Scientist: The target is ribosomal protein L7Ae/L30e/S12e/Gadd45 from Thermoanaerobacteraceae, with this sequence: MSGIRSVRQYLGLGQRAGQVVSGDFVVRVKLRKKEAHLVIVAGDAAASTVRDIERLAKHASVPVVKFGTKMELGSALGRSPRAVVAVLNKPLADRILEILGGTKGE

The starting binder is a nanobody: EVQLVESGGGLVQPGGSLTLSCAASGFTISGANFAWYRQAPGKKRELVAFIDYLGNPKYMDSVKGRFTISRDNAKNSVYLQMNSLRAEDTAVYYCAAFRNDGYGISWGQGTLVTVSS

Computed backbone of the complex, before any changes:
Amino acid sequence: MSGIRSVRQYLGLGQRAGQVVSGDFVVRVKLRKKEAHLVIVAGDAAASTVRDIERLAKHASVPVVKFGTKMELGSALGRSPRAVVAVLNKPLADRILEILGGTKGE
Amino acid sequence: EVQLVESGGGLVQPGGSLTLSCAASGFTISGANFAWYRQAPGKKRELVAFIDYLGNPKYMDSVKGRFTISRDNAKNSVYLQMNSLRAEDTAVYYCAAFRNDGYGISWGQGTLVTVSS
């Protein structure tokens, strides 16, 4: 619960700072331009979308994390449900990954 | 039962190398992301390296070029090759597994790395 809340908070801040983009098309553009540092894919995203994003992320050497639902990701960004989010700022991506580490011993 | 067991820690001189291993049981690692974290005495736990389920690595700046994270899905294991070790790398190193549903994080018990003359 606290890890999800913290990631939501950082995604919201990143969105307002122009450091996060969402949606299949925009995320693909950012991956092709090598501008993404982390991709987050909703756990309930359509398999074909996930497969295509994974291919592009692999080519761009950008880590992919499955996290949350489409509704949760959309809500964090003040948007409708989002299957895919890209983090465009390296310090923000690093911070999100640190928060996902959470409390030891789970 | 999901379990991660780290090994490979020990005492090493500055400039030396160690390979840490993280053996997973109770699940197949092919869909999971992994990270190594470390915690030095009196400091907060910090991310060292991350590897996604596709094999894409990410490193913190302090270790980039010296450490290599890798995975071997056939052996159900993740590794951290540590080269050019420095005193500031002294810490307990923890393996963490992130299942791709966003809710399942598993931790190992930690393995101590001491870099000292």

How does it sit on the target?

Colleague: Its placement is uncertain, so no starting contacts can be assigned. All the structures and binding effects here, however reasonable they seem, are computed and not measured. Residues are numbered sequentially along each chain, without an antibody numbering scheme.

Scientist: What does the replacement Y103K do in the binder's CDR3 loop?

Colleague: Y103K scores about level with the start, which stays the best design so far. The flexible, positive lysine that replaces the aromatic ring finds no lasting partner on the target.

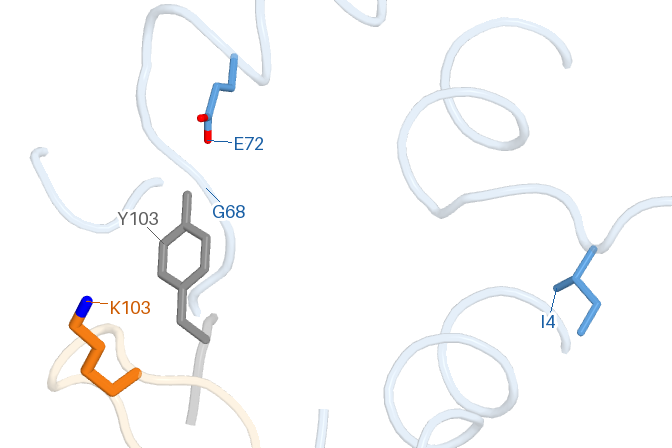
Y103K with target Ile4, Gly68 and Glu72, showing the old side chain in gray, the new one in orange and target residues in blue. Only one of the repeated predictions is pictured each time, with dashes for its possible hydrogen bonds; the text follows the consensus of the predictions, so the two can differ.

Scientist: And L54E, in CDR2?

Colleague: The predicted effect is negative. A hydrophobic side chain becomes acidic, but neither version has a reliable placement that could explain the loss.

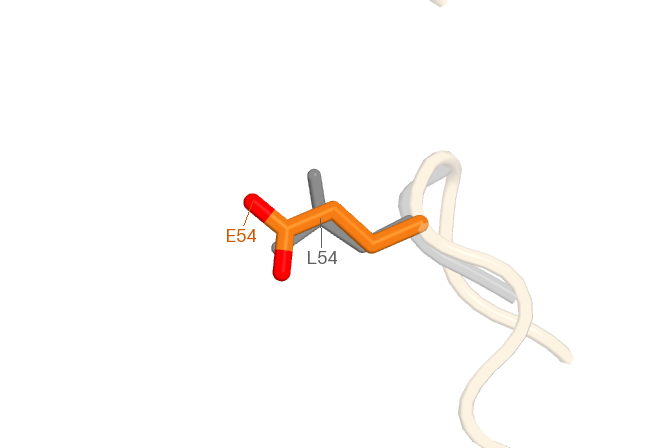
L54E, with the old binder laid onto the new pose and no target residue near enough to draw.

Scientist: How about Y53L, next door?

Colleague: It scores below the start. Leucine lacks tyrosine's ring and hydroxyl, though with the binding geometry unresolved, neither can be singled out.

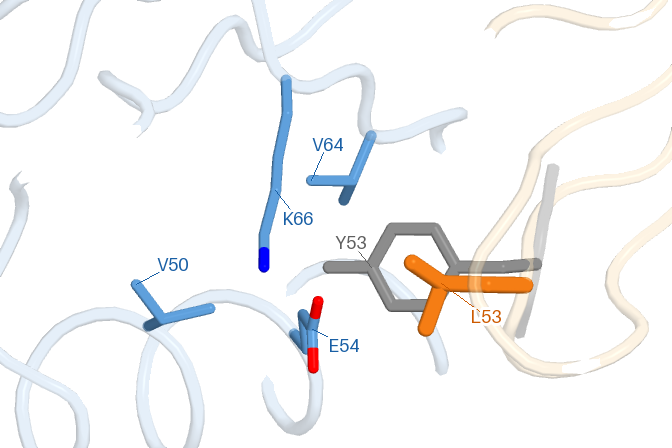
Y53L with target Val50, Glu54, Val64 and Lys66.

Scientist: What happens with N33R in CDR1?

Colleague: Predicted affinity is lower. A small neutral amide gives way to a long positive side chain, and the complex remains too uncertain to show why that hurts.

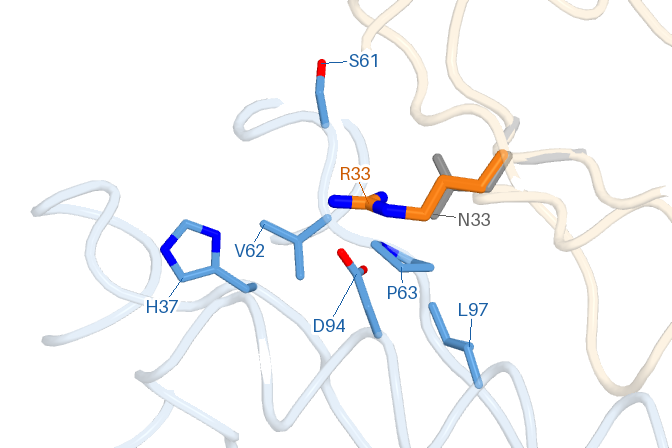
N33R with target His37, Pro63, Asp94 and Leu97, the old binder superimposed on the new pose.

Scientist: What about an acid in CDR3, Y103E?

Colleague: The predicted effect is neutral, and the start is kept. Like lysine, glutamate makes no consistent target contact, so neither charge seems useful here.

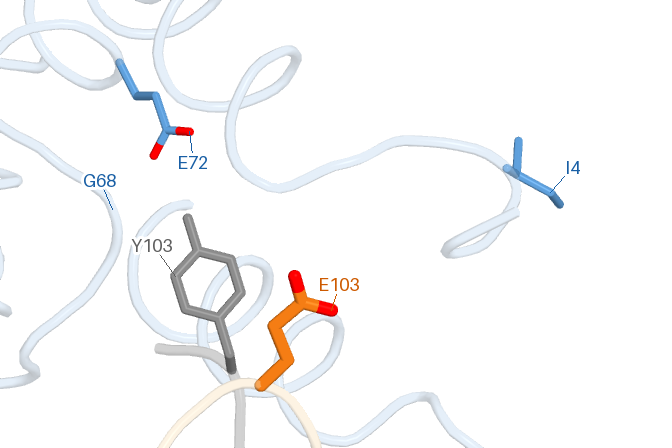
Y103E with target Ile4, Gly68 and Glu72.

Scientist: And a positive charge in CDR2, L54R?

Colleague: This trial scores below the start, again without a dependable pose. Since both charges do worse than leucine, the position may prefer a nonpolar side chain.

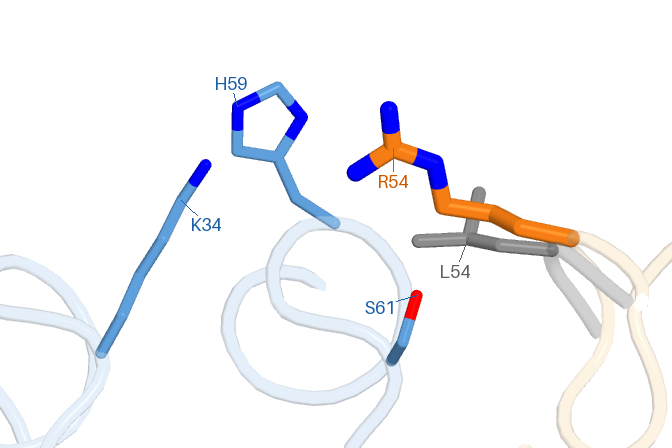
L54R with target Lys34, His59 and Ser61, the old binder overlaid on the new pose.

Scientist: How does D52K+F98V fare, across CDR2 and CDR3?

Colleague: Its predicted effect is negative. One replacement reverses a charge and the other shrinks a hydrophobic side chain. There are no trustworthy contacts to divide the blame between them.

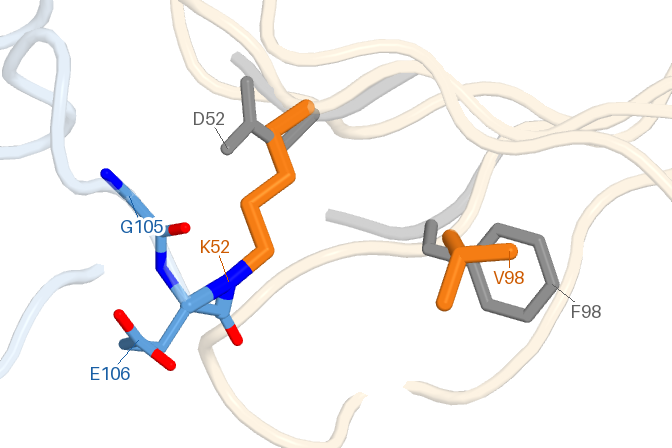
D52K+F98V with target Gly105 and Glu106, the old binder laid onto the new pose.

Scientist: What does F98L do in CDR3?

Colleague: Predicted affinity is higher, making this the best design so far. The nanobody now takes a defined position, with its Leu98 against target Leu100 and Gly101, where a helix ends. Leucine may fit there more easily than the larger, rigid phenylalanine ring. F98L is carried forward.

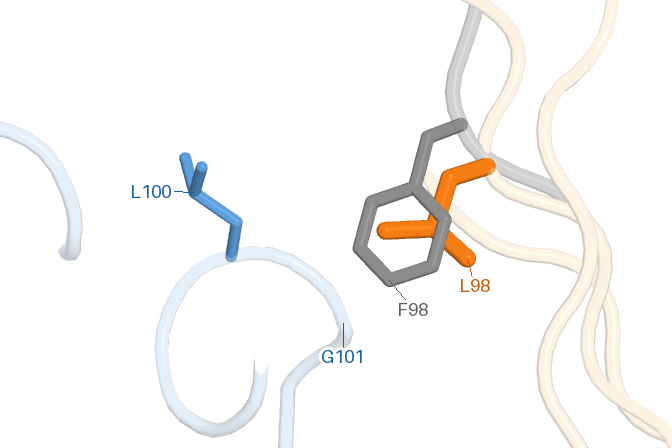
F98L with target Leu100 and Gly101.

Scientist: On that background, what about D52S in CDR2?

Colleague: It scores far below the best design so far. Binder Asp52 rests against target Pro63 and hydrogen bonds to the backbone of Val64. With serine, the binder's placement becomes uncertain again. Serine can form hydrogen bonds too, but may be too short to make this one.

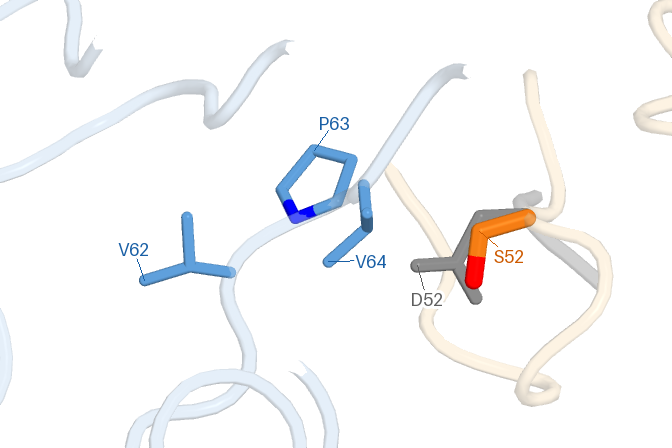
D52S with target Val62, Pro63 and Val64.

Scientist: And N33W in CDR1?

Colleague: The predicted effect is strongly negative. Binder Asn33 only grazes target Val64 and Val65, yet tryptophan leaves no reliable pose. As arginine also did worse, there may be little room for a large side chain beside this target strand.

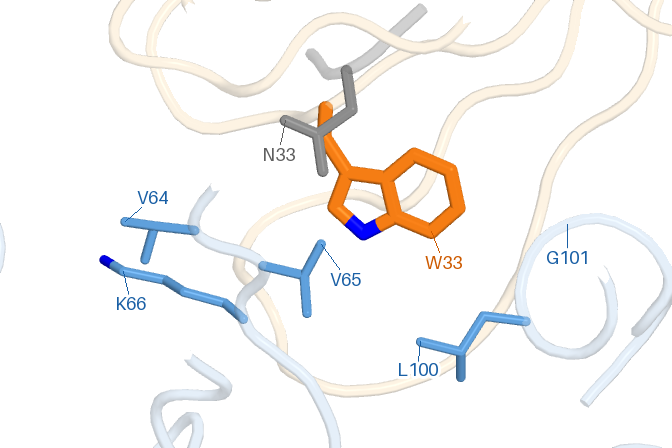
N33W with target Val64, Val65, Lys66, Leu100 and Gly101.

Scientist: What comes of K58Y in the binder's CDR2?

Colleague: Predicted affinity is much higher, and K58Y joins F98L in the best design so far. The lysine lay against target Pro63, Ala93, Asp94 and Leu97, forming a salt bridge with Asp94 but sitting near the like charge of Lys90. Tyrosine keeps that packing and extends it to target His37 and Lys90. It also hydrogen bonds to the Asp94 side chain and the backbones of Lys90 and Asp94. Elsewhere, binder Asn56 gains contact with the target's own Lys58. The added contacts and relief from repulsion probably outweigh the lost salt bridge.

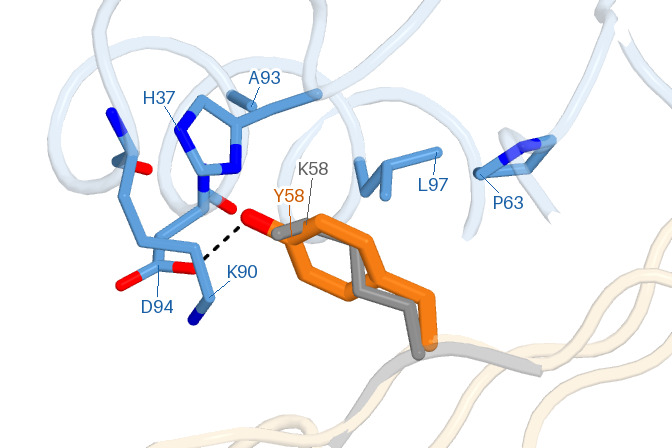
K58Y with target His37, Pro63, Lys90, Ala93, Asp94 and Leu97.

Scientist: What if that tyrosine becomes phenylalanine, Y58F?

Colleague: That scores far below the tyrosine version. The ring keeps most of its packing, but the hydrogen bonds and the contact with target His37 disappear. Only the hydroxyl differs, which suggests that its bonds to the target helix supply much of tyrosine's advantage.

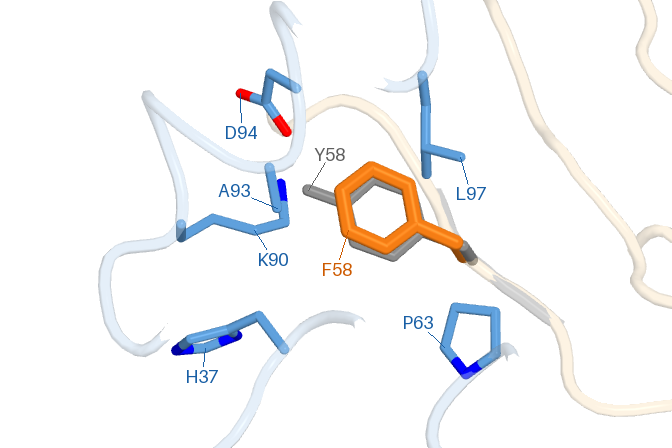
Y58F with target His37, Pro63, Lys90, Ala93, Asp94 and Leu97.

Scientist: How does A32R do in CDR1?

Colleague: Predicted affinity is essentially unchanged, so the best design so far stands. Neither alanine nor arginine engages the target steadily, which probably explains the tolerance.

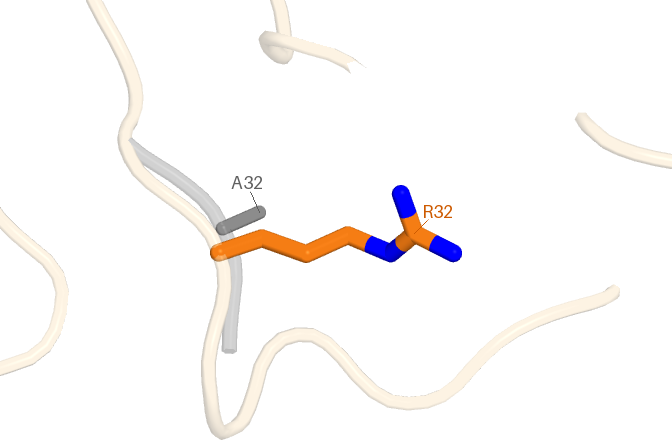
A32R, with no target residue close enough to be drawn.

Scientist: And A32R+I105A, pairing it with a CDR3 replacement?

Colleague: The predicted effect is positive, and both enter the best design so far. Arg32 still has no stable partner. Binder Ile105 packed against target Gly101, whereas alanine just brushes it. Meanwhile, binder Asn33 gains a hydrogen bond to the backbone of target Val64, and binder Tyr103 gains packing against target Val7 and a hydrogen bond to its backbone. Since A32R alone was neutral, I105A is the likely cause, perhaps by letting the loops settle closer.

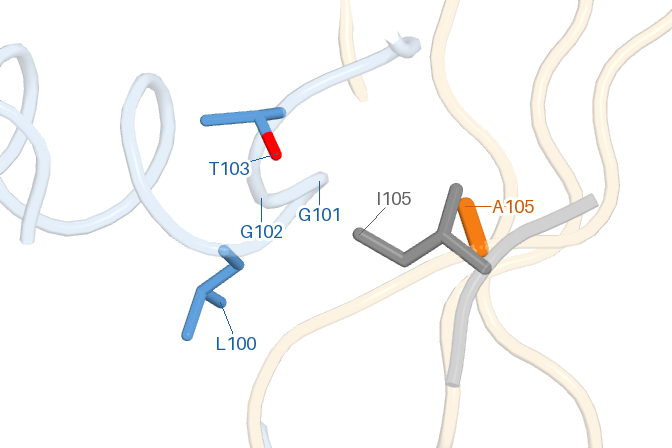
I105A with target Leu100, Gly101, Gly102 and Thr103.

Scientist: What is the result of F50Y+Y53E, both in CDR2?

Colleague: Predicted affinity is far lower. Binder Tyr50 keeps phenylalanine's contacts with target Pro63, Val65 and Leu97 and adds a hydrogen bond to the Val64 backbone. Binder Tyr53 lay against target Glu54, Val64 and Lys66 and hydrogen bonded to Glu54. Glutamate instead forms a salt bridge with Lys66, but brings its negative charge close to Glu54. The binder also loses Asn33's bond to Val64 and Asp52's packing against Pro63. Repulsion and disturbed neighbors could both contribute, and this trial cannot separate the replacements.

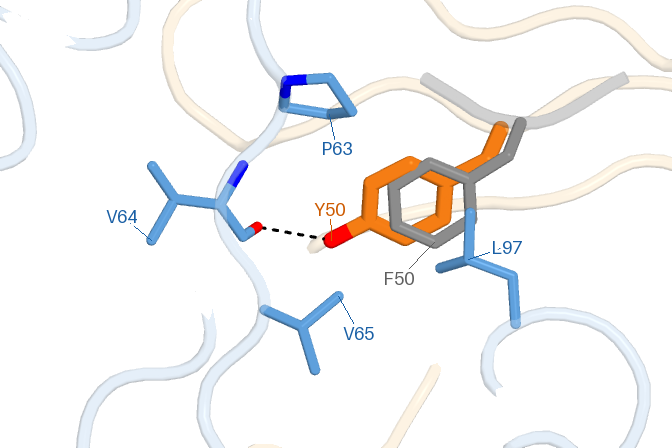
F50Y with target Pro63, Val64, Val65 and Leu97.

Scientist: In the same region, what about F50R+N56Y?

Colleague: The pair scores far below the best design so far. Binder Phe50 covered a hydrophobic patch, while Asn56 touched target Lys58, Ser61, Val62 and Pro63 and hydrogen bonded to the Val62 backbone. The variant cannot be placed with confidence. Charge on the patch or crowding at the target loop could be responsible.

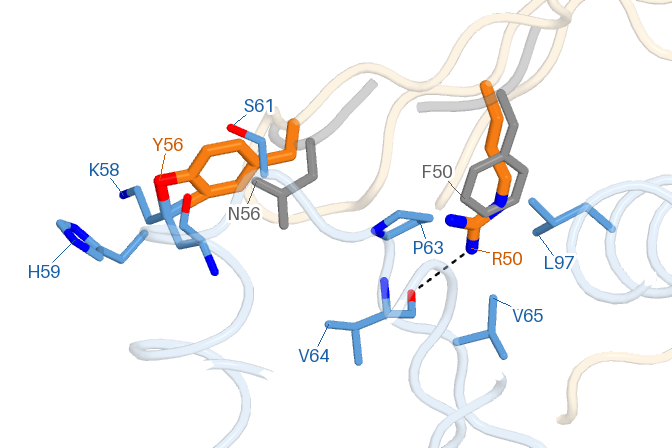
F50R+N56Y with target Lys58, Ser61, Pro63, Val65 and Leu97.

Scientist: How does D52I+Y103N turn out, in CDR2 and CDR3?

Colleague: Its predicted effect is strongly negative, and the pose is no longer well defined. Isoleucine's side chain cannot reproduce Asp52's hydrogen bond to target Val64. Asparagine lacks the ring that Tyr103 laid against target Val7, Phe67 and Ile99. The D52S result makes position 52 a plausible cause, but either replacement may matter.

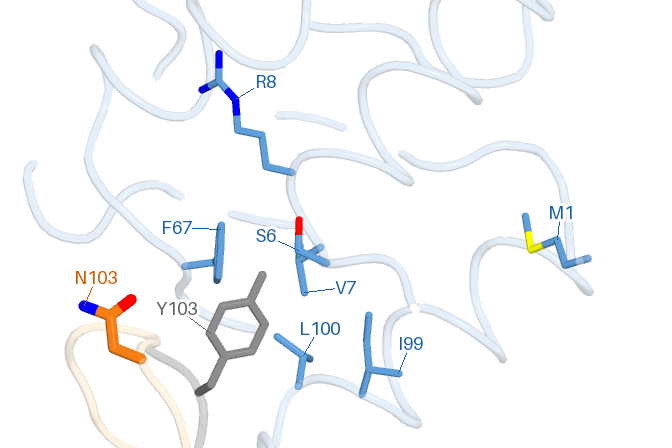
Y103N with target Val7, Arg8, Phe67, Ile99 and Leu100.

Scientist: And arginines in those two loops, Y58R+Y103R?

Colleague: Predicted affinity is lower. Binder Arg58 touches target His37, Pro63 and Leu97 and hydrogen bonds to the His37 backbone, but gives up tyrosine's bonds to the helix and sits near positive Lys90. Binder Arg103 holds none of the tyrosine's contacts. Elsewhere, binder Asn100 and Ala105 gain packing against target Lys66 and Gly101, respectively. However, binder Asn56 leaves target Pro63, and the backbones of binder Tyr59 and Gly104 lose their bonds to target Lys90 and Leu100. The losses appear to outweigh the gains, though neither arginine is isolated here.

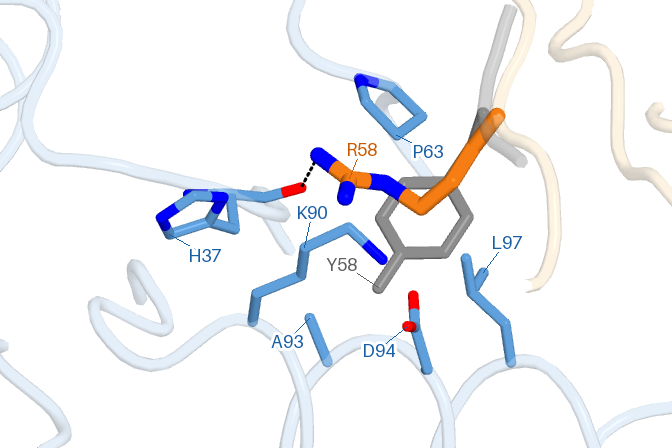
Y58R with target His37, Pro63, Lys90, Ala93, Asp94 and Leu97.

Scientist: Which design is best overall?

Colleague: The one carrying A32R+K58Y+F98L+I105A, which scores far above the start and has a confidently predicted interface: EVQLVESGGGLVQPGGSLTLSCAASGFTISGRNFAWYRQAPGKKRELVAFIDYLGNPYYMDSVKGRFTISRDNAKNSVYLQMNSLRAEDTAVYYCAALRNDGYGASWGQGTLVTVSS

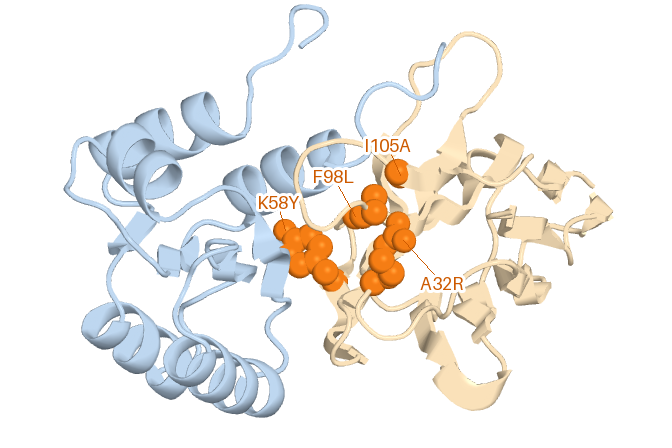
The whole final complex, with the target in pale blue, the binder in pale orange and side chains that differ from the start as orange spheres.

Scientist: So what does this target want from a binder?

Colleague: The predictions favor hydrophobic packing combined with hydrogen bonds to the target's backbone, much of it from CDR2. Binder position 58 prefers tyrosine, hydroxyl included, against the helix bearing target Lys90 and Asp94. Compact polar binder residues, Asn33, Asp52 and Asn56, bond to the backbone at target Val62 and Val64. Binder Phe50 covers target Pro63, Val65 and Leu97, while binder Tyr53 and Leu54 lie against target Glu54. The preferences at 50 and 56 are less certain, as they change only in pairs.

In CDR3, the predictions favor leucine at 98 and a small residue at 105, with Tyr103 reaching target Val7, Phe67 and Ile99. The framework also takes part: its Tyr37, Arg45, Leu47 and Trp107 meet the target between Leu97 and Lys104, and its Asp61 forms a salt bridge with target Lys90.

They disfavor bulky side chains at binder position 33, charge at 54, and giving up Asp52, Tyr53 or the Tyr58 hydroxyl. At both 53 and 58, designs with a well-packed tyrosine score above those offering a salt bridge beside a like charge.